# Nanobody side chains against an ATP synthase epsilon chain

How does a binder grip a helical surface where acidic side chains lie among alanines, valines and other nonpolar residues? Covering nonpolar groups is generally favorable, but covering a carboxylate strips away water that other partners must replace. This site on the ATP synthase epsilon chain from Planctomycetota poses that problem.

Target sequence: MVGLLRGKFQVVLLTPKAKLLEARVGSVVLPAHDGQMGILRNHCPTLAELGFGVMQVREIADRSDAFYIIEGGFVRISENHVTVLAYAVTTFEGKTAKEADLMVSHAQSVVAGQEYIRSQQESISRKKAEYIIQMAELAAVQSPEMTDQ

Starting nanobody: QVQLVESGGGLVQAGGSLRLSCAASGFTLGLYVTAWFRRAPGKEREFVAAITWKFGHTYYTDSVKGRFTISRDHAKNTVSLQMNSLRPEDTAVYYCARRPWHLRGARDEDFYYWGQGTRVTVSA

Structure prediction before any mutation:
């Protein structure tokens, strides 16, 4: 029992609308406002402001790694519990492959300066589009053994 | 015309090194994953390593971790595989392959573009 949980800690990701993640994990990388913050088990007590960037969640039990674009917020770390309070989150979690492909294609056109505005799609900033591409590349090179069929 | 061309294969003694290169041309602008696969005599083709183009994120099969390094060069439009500490079981034809990005991970059947391969022979 203890050996199975060695090196893991609890992470919770919340927005005003929902709890997006609650799991035991091996590592988290967060976009602190002054750079990337890496979190492993036994991280010191911390309260920090988050910037804009990609949250990376790795070694989640029985599932693939997860990635979230965080658009500001706070993180509190205490006694192997990590609580992320994000103002807004963009993610591939819960999306079909077709929906995710559309997100990535849209982001690529925005970065290339070729976006055509459509009445039913919310426009995205170039900054967010670049993070969507980064999130896509991180997700593309996960372990094959953890990839859903 | 879309093309992937491998080079750098050859004969090397165990413990030696080789650097393979994959030149890409004719691809439209887009998000791609480029990978090396290998086929040993009498065996199925297997995944070796992959890299993403823009940010350079990598993944390796377990048997090559710590020995092989995949890299990309934006200026030359190439992907390379540095193979160190080579073993006889690394003997194979090595193929460069490329696929567009998709949410789910990729297997052989997900890679649409393939090079012709370059032979690597590692003698005891």
């Amino acid at each position: 029992m203890v050996g199975l949980l060695r090196g893991k800690f609890q992470v919770v990701l919340l927005t005003p609308k929902a709890k997006l993640l609650e799991a035991r994990v091996g590592s988290v990388v967060l976009p602190a406002h002054d750079g990337q913050m890496g979190i492993l088990r036994n991280h010191c007590p911390t309260l920090a402001e988050l910037g804009f960037g990609v949250m990376q969640v790795r070694e989640i039990a029985d599932r693939s790694d997860a990635f979230y674009i965080i658009e500001g917020g706070f993180v509190r770390i205490s006694e192997n519990h990590v609580t992320v309070l994000a103002y807004a989150v963009t993610t591939f979690e819960g999306k079909t492959a077709k929906e995710a492909d559309l997100m990535v294609s849209h982001a690529q056109s925005v970065v290339a300066g070729q976006e055509y505005i459509r009445s039913q799609q919310e426009s995205i900033s170039r900054k967010k589009a670049e993070y969507i591409i980064q999130m896509a590349e991180l997700a593309a090179v996960q372990s094959p053994e953890m990839t859903d069929q | 015309q879309v093309q992937l061309v491998e080079s750098g294969g050859g004969l090397v003694q165990a413990g030696g090194s080789l650097r393979l290169s994959c030149a890409a041309s004719g691809f439209t602008l887009g998000l791609y994953v480029t990978a090396w696969f290998r086929r040993a005599p009498g065996k199925e083709r297997e995944f070796v390593a992959a890299i993403t183009w823009k940010f350079g994120h990598t993944y390796y099969t377990d048997s090559v971790k710590g020995r092989f390094t995949i890299s990309r060069d934006h200026a030359k439009n190439t992907v390379s595989l540095q193979m160190n500490s080579l073993r006889p079981e690394d003997t194979a034809v090595y193929y460069c392959a490329r696929r567009p990005w998709h949410l789910r991970g990729a297997r052989d059947e997900d890679f649409y573009y393939w090079g012709q391969g370059t032979r690597v022979t590692v003698s005891a």

Numbering runs sequentially along each chain, without an antibody scheme. All structures and binding outcomes here are computational estimates, not measurements. Each design is compared with the parent sequence, the best so far, and every swap is in the nanobody, whose binding loops are CDR1, CDR2 and CDR3.

## 1. G30N

Binder Gly30, in CDR1, only grazes target Gln108. What does asparagine do here?

Prediction: The swap is predicted to impair binding. No reliable pose emerges, and the old contact explains little, though the loop may need glycine's flexibility.

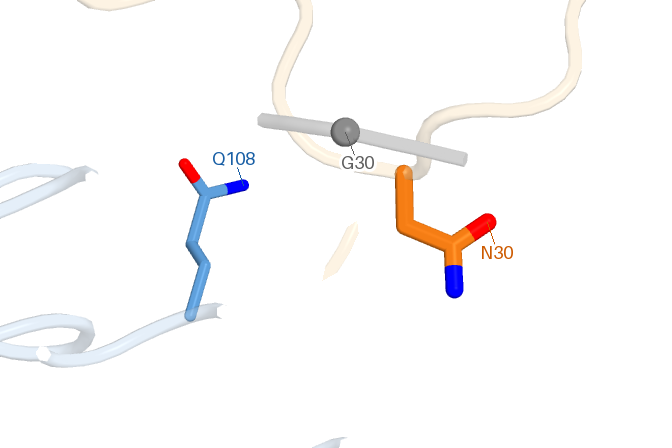
G30N is laid onto the parent's pose near target Gln108, with the old side chain gray, the new one orange and target residues blue. In every panel, a dashed line is a polar contact in that particular model; the description keeps to bonds found in a majority of the models.

## 2. H102R

Binder His102, in CDR3, hydrogen-bonds to target Asp101. How does arginine compare?

Prediction: The modelled interaction gets stronger, and this becomes the parent sequence. Arg102 forms a salt bridge with target Asp101 and packs against it and Ala97; either charge pairing or added packing could explain the gain.

Elsewhere, binder Leu31 gains contact with target Val104, and binder Val33 and Thr52 with target Val141. Binder Trp101 loses its hydrogen bond to the target's Ala136 backbone, and binder Leu103 leaves target Phe92 and Ala100.

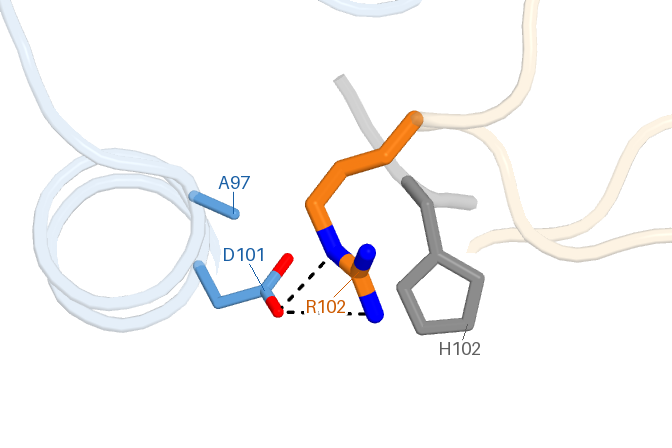
H102R is shown with target Ala97 and Asp101.

## 3. T52S

Binder Thr52, in CDR2, hydrogen-bonds to target Glu137 and rests against it and Val141. What follows from a swap to serine?

Prediction: The design is much less likely to bind, by the model, and its placement is uncertain. Serine keeps the hydroxyl, so threonine's methyl group probably supplies packing or orients the hydrogen bond.

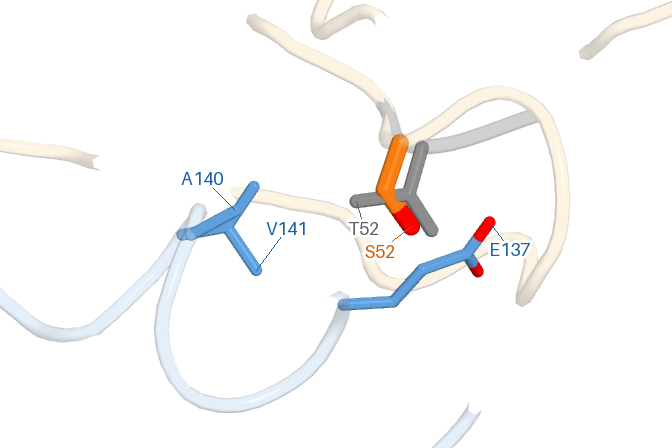
T52S is overlaid on the parent's pose beside target Glu137, Ala140 and Val141.

## 4. F55T

Binder Phe55, in CDR2, lies against target Glu130, Ile133, Gln134 and Glu137, and its backbone hydrogen-bonds to that last glutamate. How does threonine fare?

Prediction: The swap is predicted to be very harmful. The model settles on no pose, but a short polar side chain presumably cannot cover the helix as the ring does.

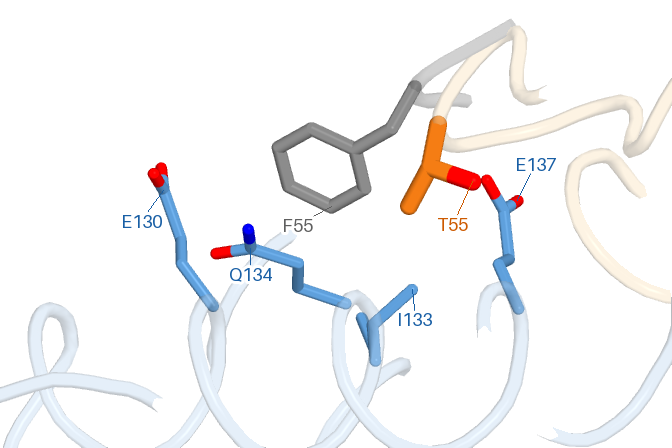
F55T is placed on the parent's pose with target Glu130, Ile133, Gln134 and Glu137.

## 5. W53N

Binder Trp53, in CDR2, hydrogen-bonds to target Glu137 through its backbone. What happens with asparagine?

Prediction: The modelled interaction gets much weaker, with no dependable structure. The backbone bond alone does not explain this; the large ring may support the loop's shape.

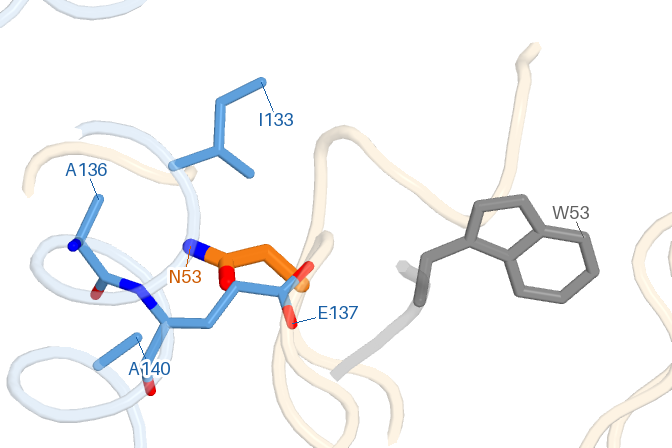
W53N is laid onto the parent's pose near target Ile133, Ala136, Glu137 and Ala140.

## 6. F55V

Binder Phe55 covers the target helix around Ile133 and Gln134. How does valine, also nonpolar, compare?

Prediction: This design is far inferior by the score, and its contacts are uncertain. Together with F55T, it suggests that a short branched side chain lacks the necessary reach or shape, whatever its polarity.

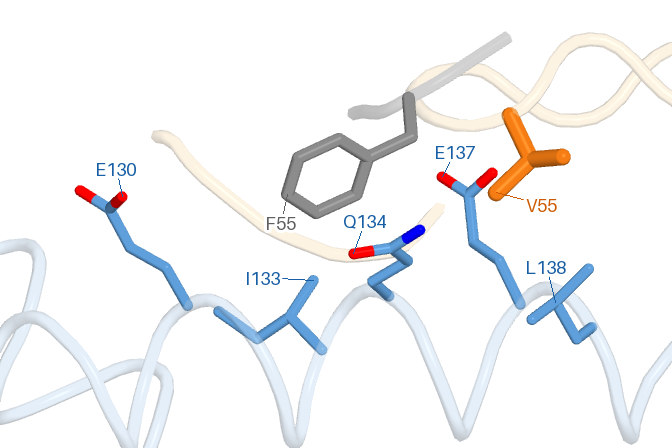
F55V appears with target Glu130, Ile133, Gln134, Glu137 and Leu138.

## 7. R99H

Binder Arg99, in CDR3, hydrogen-bonds to the backbone of target Ala140. What is the effect of histidine?

Prediction: The swap is predicted to impair binding severely. No trustworthy pose results, but histidine, shorter and usually neutral, probably cannot reach the same backbone group.

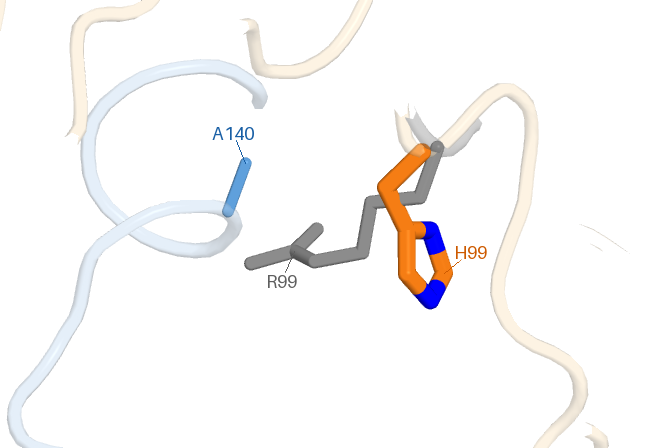
R99H is overlaid on the parent's pose beside target Ala140.

## 8. T52G and F55G

Binder Thr52 and Phe55 both meet target Glu137 and touch target Val141 and Ile133, respectively. What if both become glycine?

Prediction: By the model, binding is far less likely, and the nanobody cannot be placed reliably. Lost packing and a looser loop are plausible causes, although the two swaps' shares are unknown.

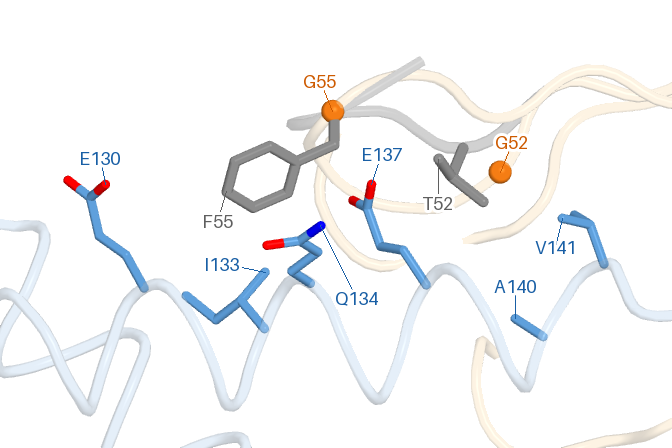
T52G and F55G are set on the parent's pose near target Ile133, Gln134, Glu137 and Val141.

## 9. T52R

The hydroxyl-bearing binder Thr52 bonds to acidic target Glu137. What does positively charged arginine do in its place?

Prediction: The modelled interaction weakens sharply, leaving no clear pose. The charges are complementary, but arginine may be too long for the space beside target Glu137 and Val141.

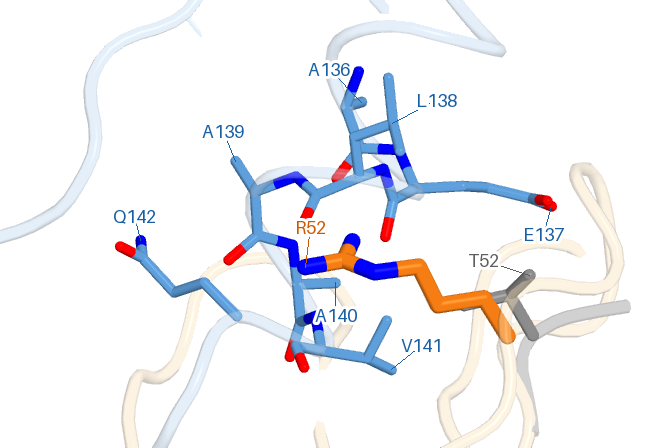
T52R is laid onto the parent's pose along target Ala136 through Gln142.

## 10. T52Y

Binder Thr52 gives target Glu137 a hydrogen bond and target Val141 a packing partner. How does tyrosine, with a hydroxyl and a ring, perform?

Prediction: By the score, it is greatly inferior. The geometry is unresolved, but the ring probably crowds the helix and carries its hydroxyl too far out.

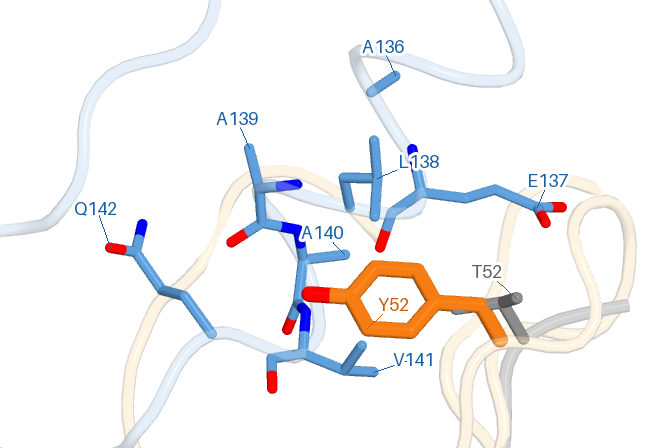
T52Y is placed on the parent's pose along target Ala136 through Gln142.

## 11. L31G and F55V

Binder Leu31, in CDR1, touches target Val104, Ile133 and Glu137, sharing the last two with binder Phe55. What do glycine and valine do together?

Prediction: The pair is predicted to be highly harmful and yields no credible pose. F55V is very damaging alone, so this says little about Gly31.

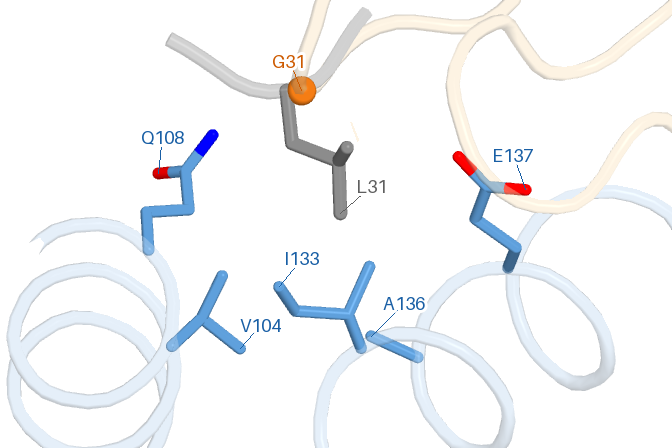
L31G is overlaid on the parent's pose near target Val104, Ile133 and Glu137.

## 12. W53L

Binder Trp53 meets target Glu137 through a backbone hydrogen bond. How does nonpolar leucine fare?

Prediction: Leucine is predicted to impair binding greatly, and the new contacts are uncertain. Since asparagine also fares badly, tryptophan's size or shape may matter more than hydrophobicity alone.

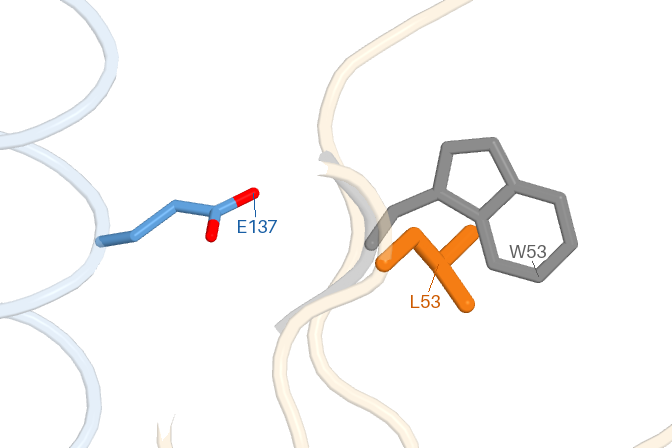
W53L is shown beside target Glu137.

## 13. L31D and T52S

Binder Leu31 lies against target Val104, Ile133 and Glu137, while binder Thr52 hydrogen-bonds to that glutamate. What happens with aspartate and serine?

Prediction: The modelled interaction becomes far weaker, without a settled pose. Aspartate might repel target Glu137, but T52S alone could account for the outcome.

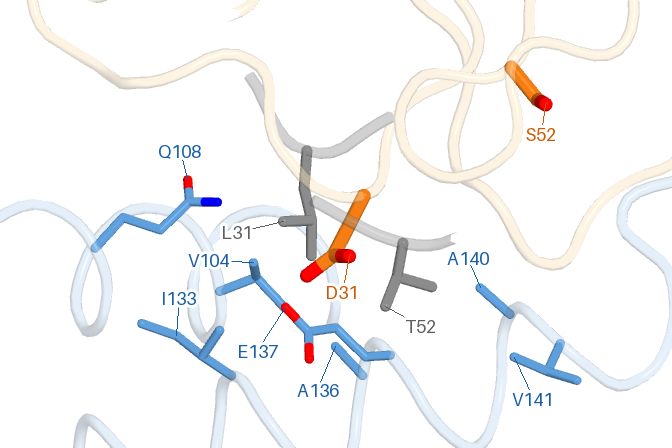
L31D and T52S appear with target Val104, Ile133, Glu137 and Val141.

## 14. K54T and R102Y

Binder Lys54, in CDR2, touches target Ile133 and bonds through its backbone to target Glu137. Binder Arg102 forms the salt bridge with target Asp101. What if they become threonine and tyrosine?

Prediction: The pair is predicted to improve binding, and both swaps enter the parent sequence. Thr54 keeps lysine's contacts and adds a hydrogen bond to target Glu137. Tyr102 packs against target Ala97 and Asp101 without the salt bridge, while binder Phe55 stops packing against target Glu137. The added bond may help, and packing may suffice at position 102, but neither swap can be credited alone.

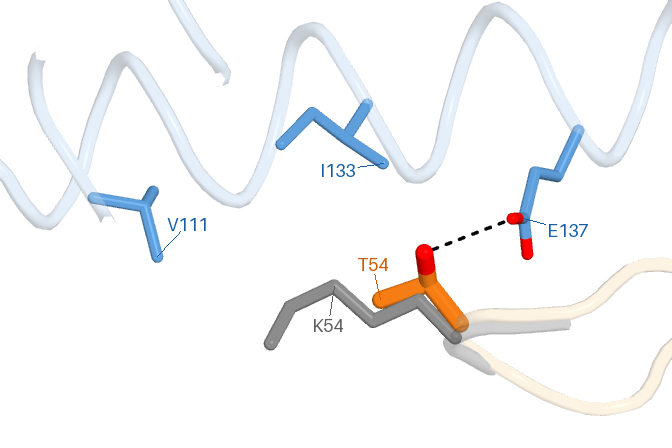
K54T is shown with target Val111, Ile133 and Glu137.

## 15. T52E

Binder Thr52 still bonds to target Glu137 and touches target Val141. What does glutamate do here?

Prediction: The design is much less likely to bind, by the model, which finds no convincing arrangement. Glutamate probably fits this small space poorly and brings a like charge close to target Glu137.

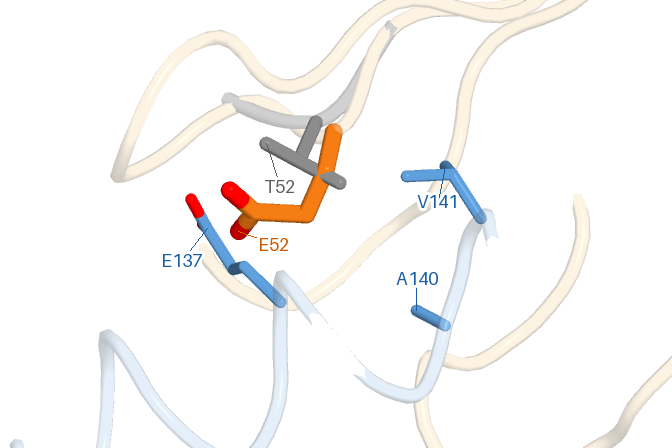
T52E is laid onto the parent's pose beside target Glu137, Ala140 and Val141.

## 16. W101Y and R104L

In CDR3, binder Trp101 covers target Phe92, Ala100, Val104 and Ala136 and hydrogen-bonds to target Asp101. Binder Arg104 just brushes target Ser64, Ala139, Gln142 and Ser143. How do tyrosine and leucine compare?

Prediction: Together they are predicted to be very harmful, and no pose can be trusted. Tryptophan's broad contacts make its loss the likelier cause, but neither swap is tested separately.

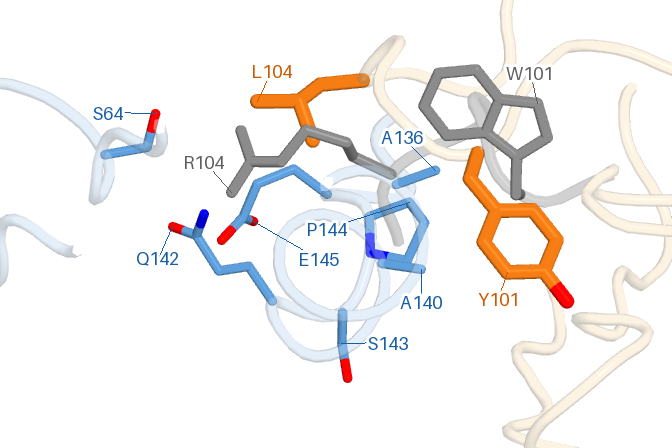
W101Y and R104L appear with target Ser64, Ala136, Ala140, Gln142 and Ser143.

## 17. H57Y

Binder His57, in CDR2, rests against target Glu137 and Leu138. What is the effect of tyrosine?

Prediction: The modelled interaction gets much stronger, and the swap is kept. Tyr57 retains both contacts and also packs against and hydrogen-bonds to target Gln134. Its longer reach probably lets it cover more of the helix while satisfying a polar group.

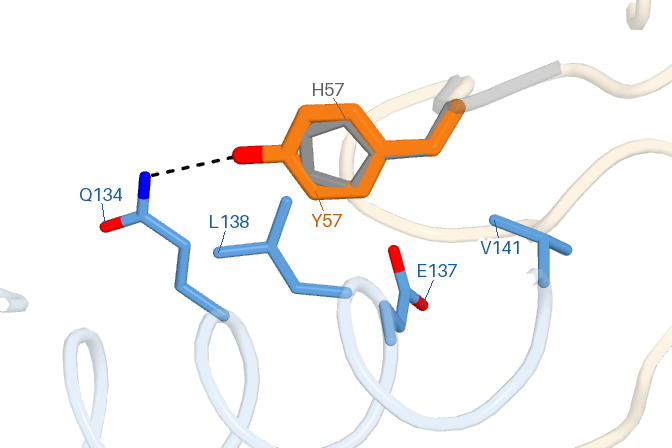
H57Y is shown with target Gln134, Glu137, Leu138 and Val141.

## What this target wants from a binder

Design 17 is the best overall and is predicted to bind far better than the start. It carries K54T, H57Y and H102Y, the last by way of arginine.

Final nanobody: QVQLVESGGGLVQAGGSLRLSCAASGFTLGLYVTAWFRRAPGKEREFVAAITWTFGYTYYTDSVKGRFTISRDHAKNTVSLQMNSLRPEDTAVYYCARRPWYLRGARDEDFYYWGQGTRVTVSA

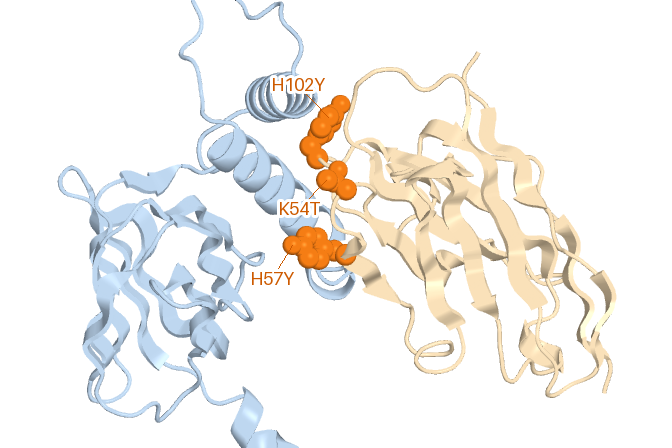
The final complex shows the target in pale blue and the binder in pale orange, with side chains that differ from the start as orange spheres.

The predictions favor a CDR2 that surrounds target Glu137 with hydrogen bonds and covers its helix with aromatic rings. On the binder, that means compact, hydroxyl-bearing Thr52 and Thr54, Phe55 against target Ile133 and Gln134, and Tyr57 reaching the same glutamine. They also favor keeping binder Trp53, perhaps as loop support.

In the binder's CDR3, they favor long Arg99 for the target's Ala140 backbone, and a large residue at 102 against target Ala97 and Asp101, where positive charge appears optional. Binder Trp101 and Leu31 cover the nonpolar patch around target Val104, although, like Thr54, they are tested only in paired swaps.

The predictions argue against shrinking, enlarging or charging binder Thr52, putting smaller residues in place of Trp53, Phe55 or Arg99, and replacing Gly30 with asparagine.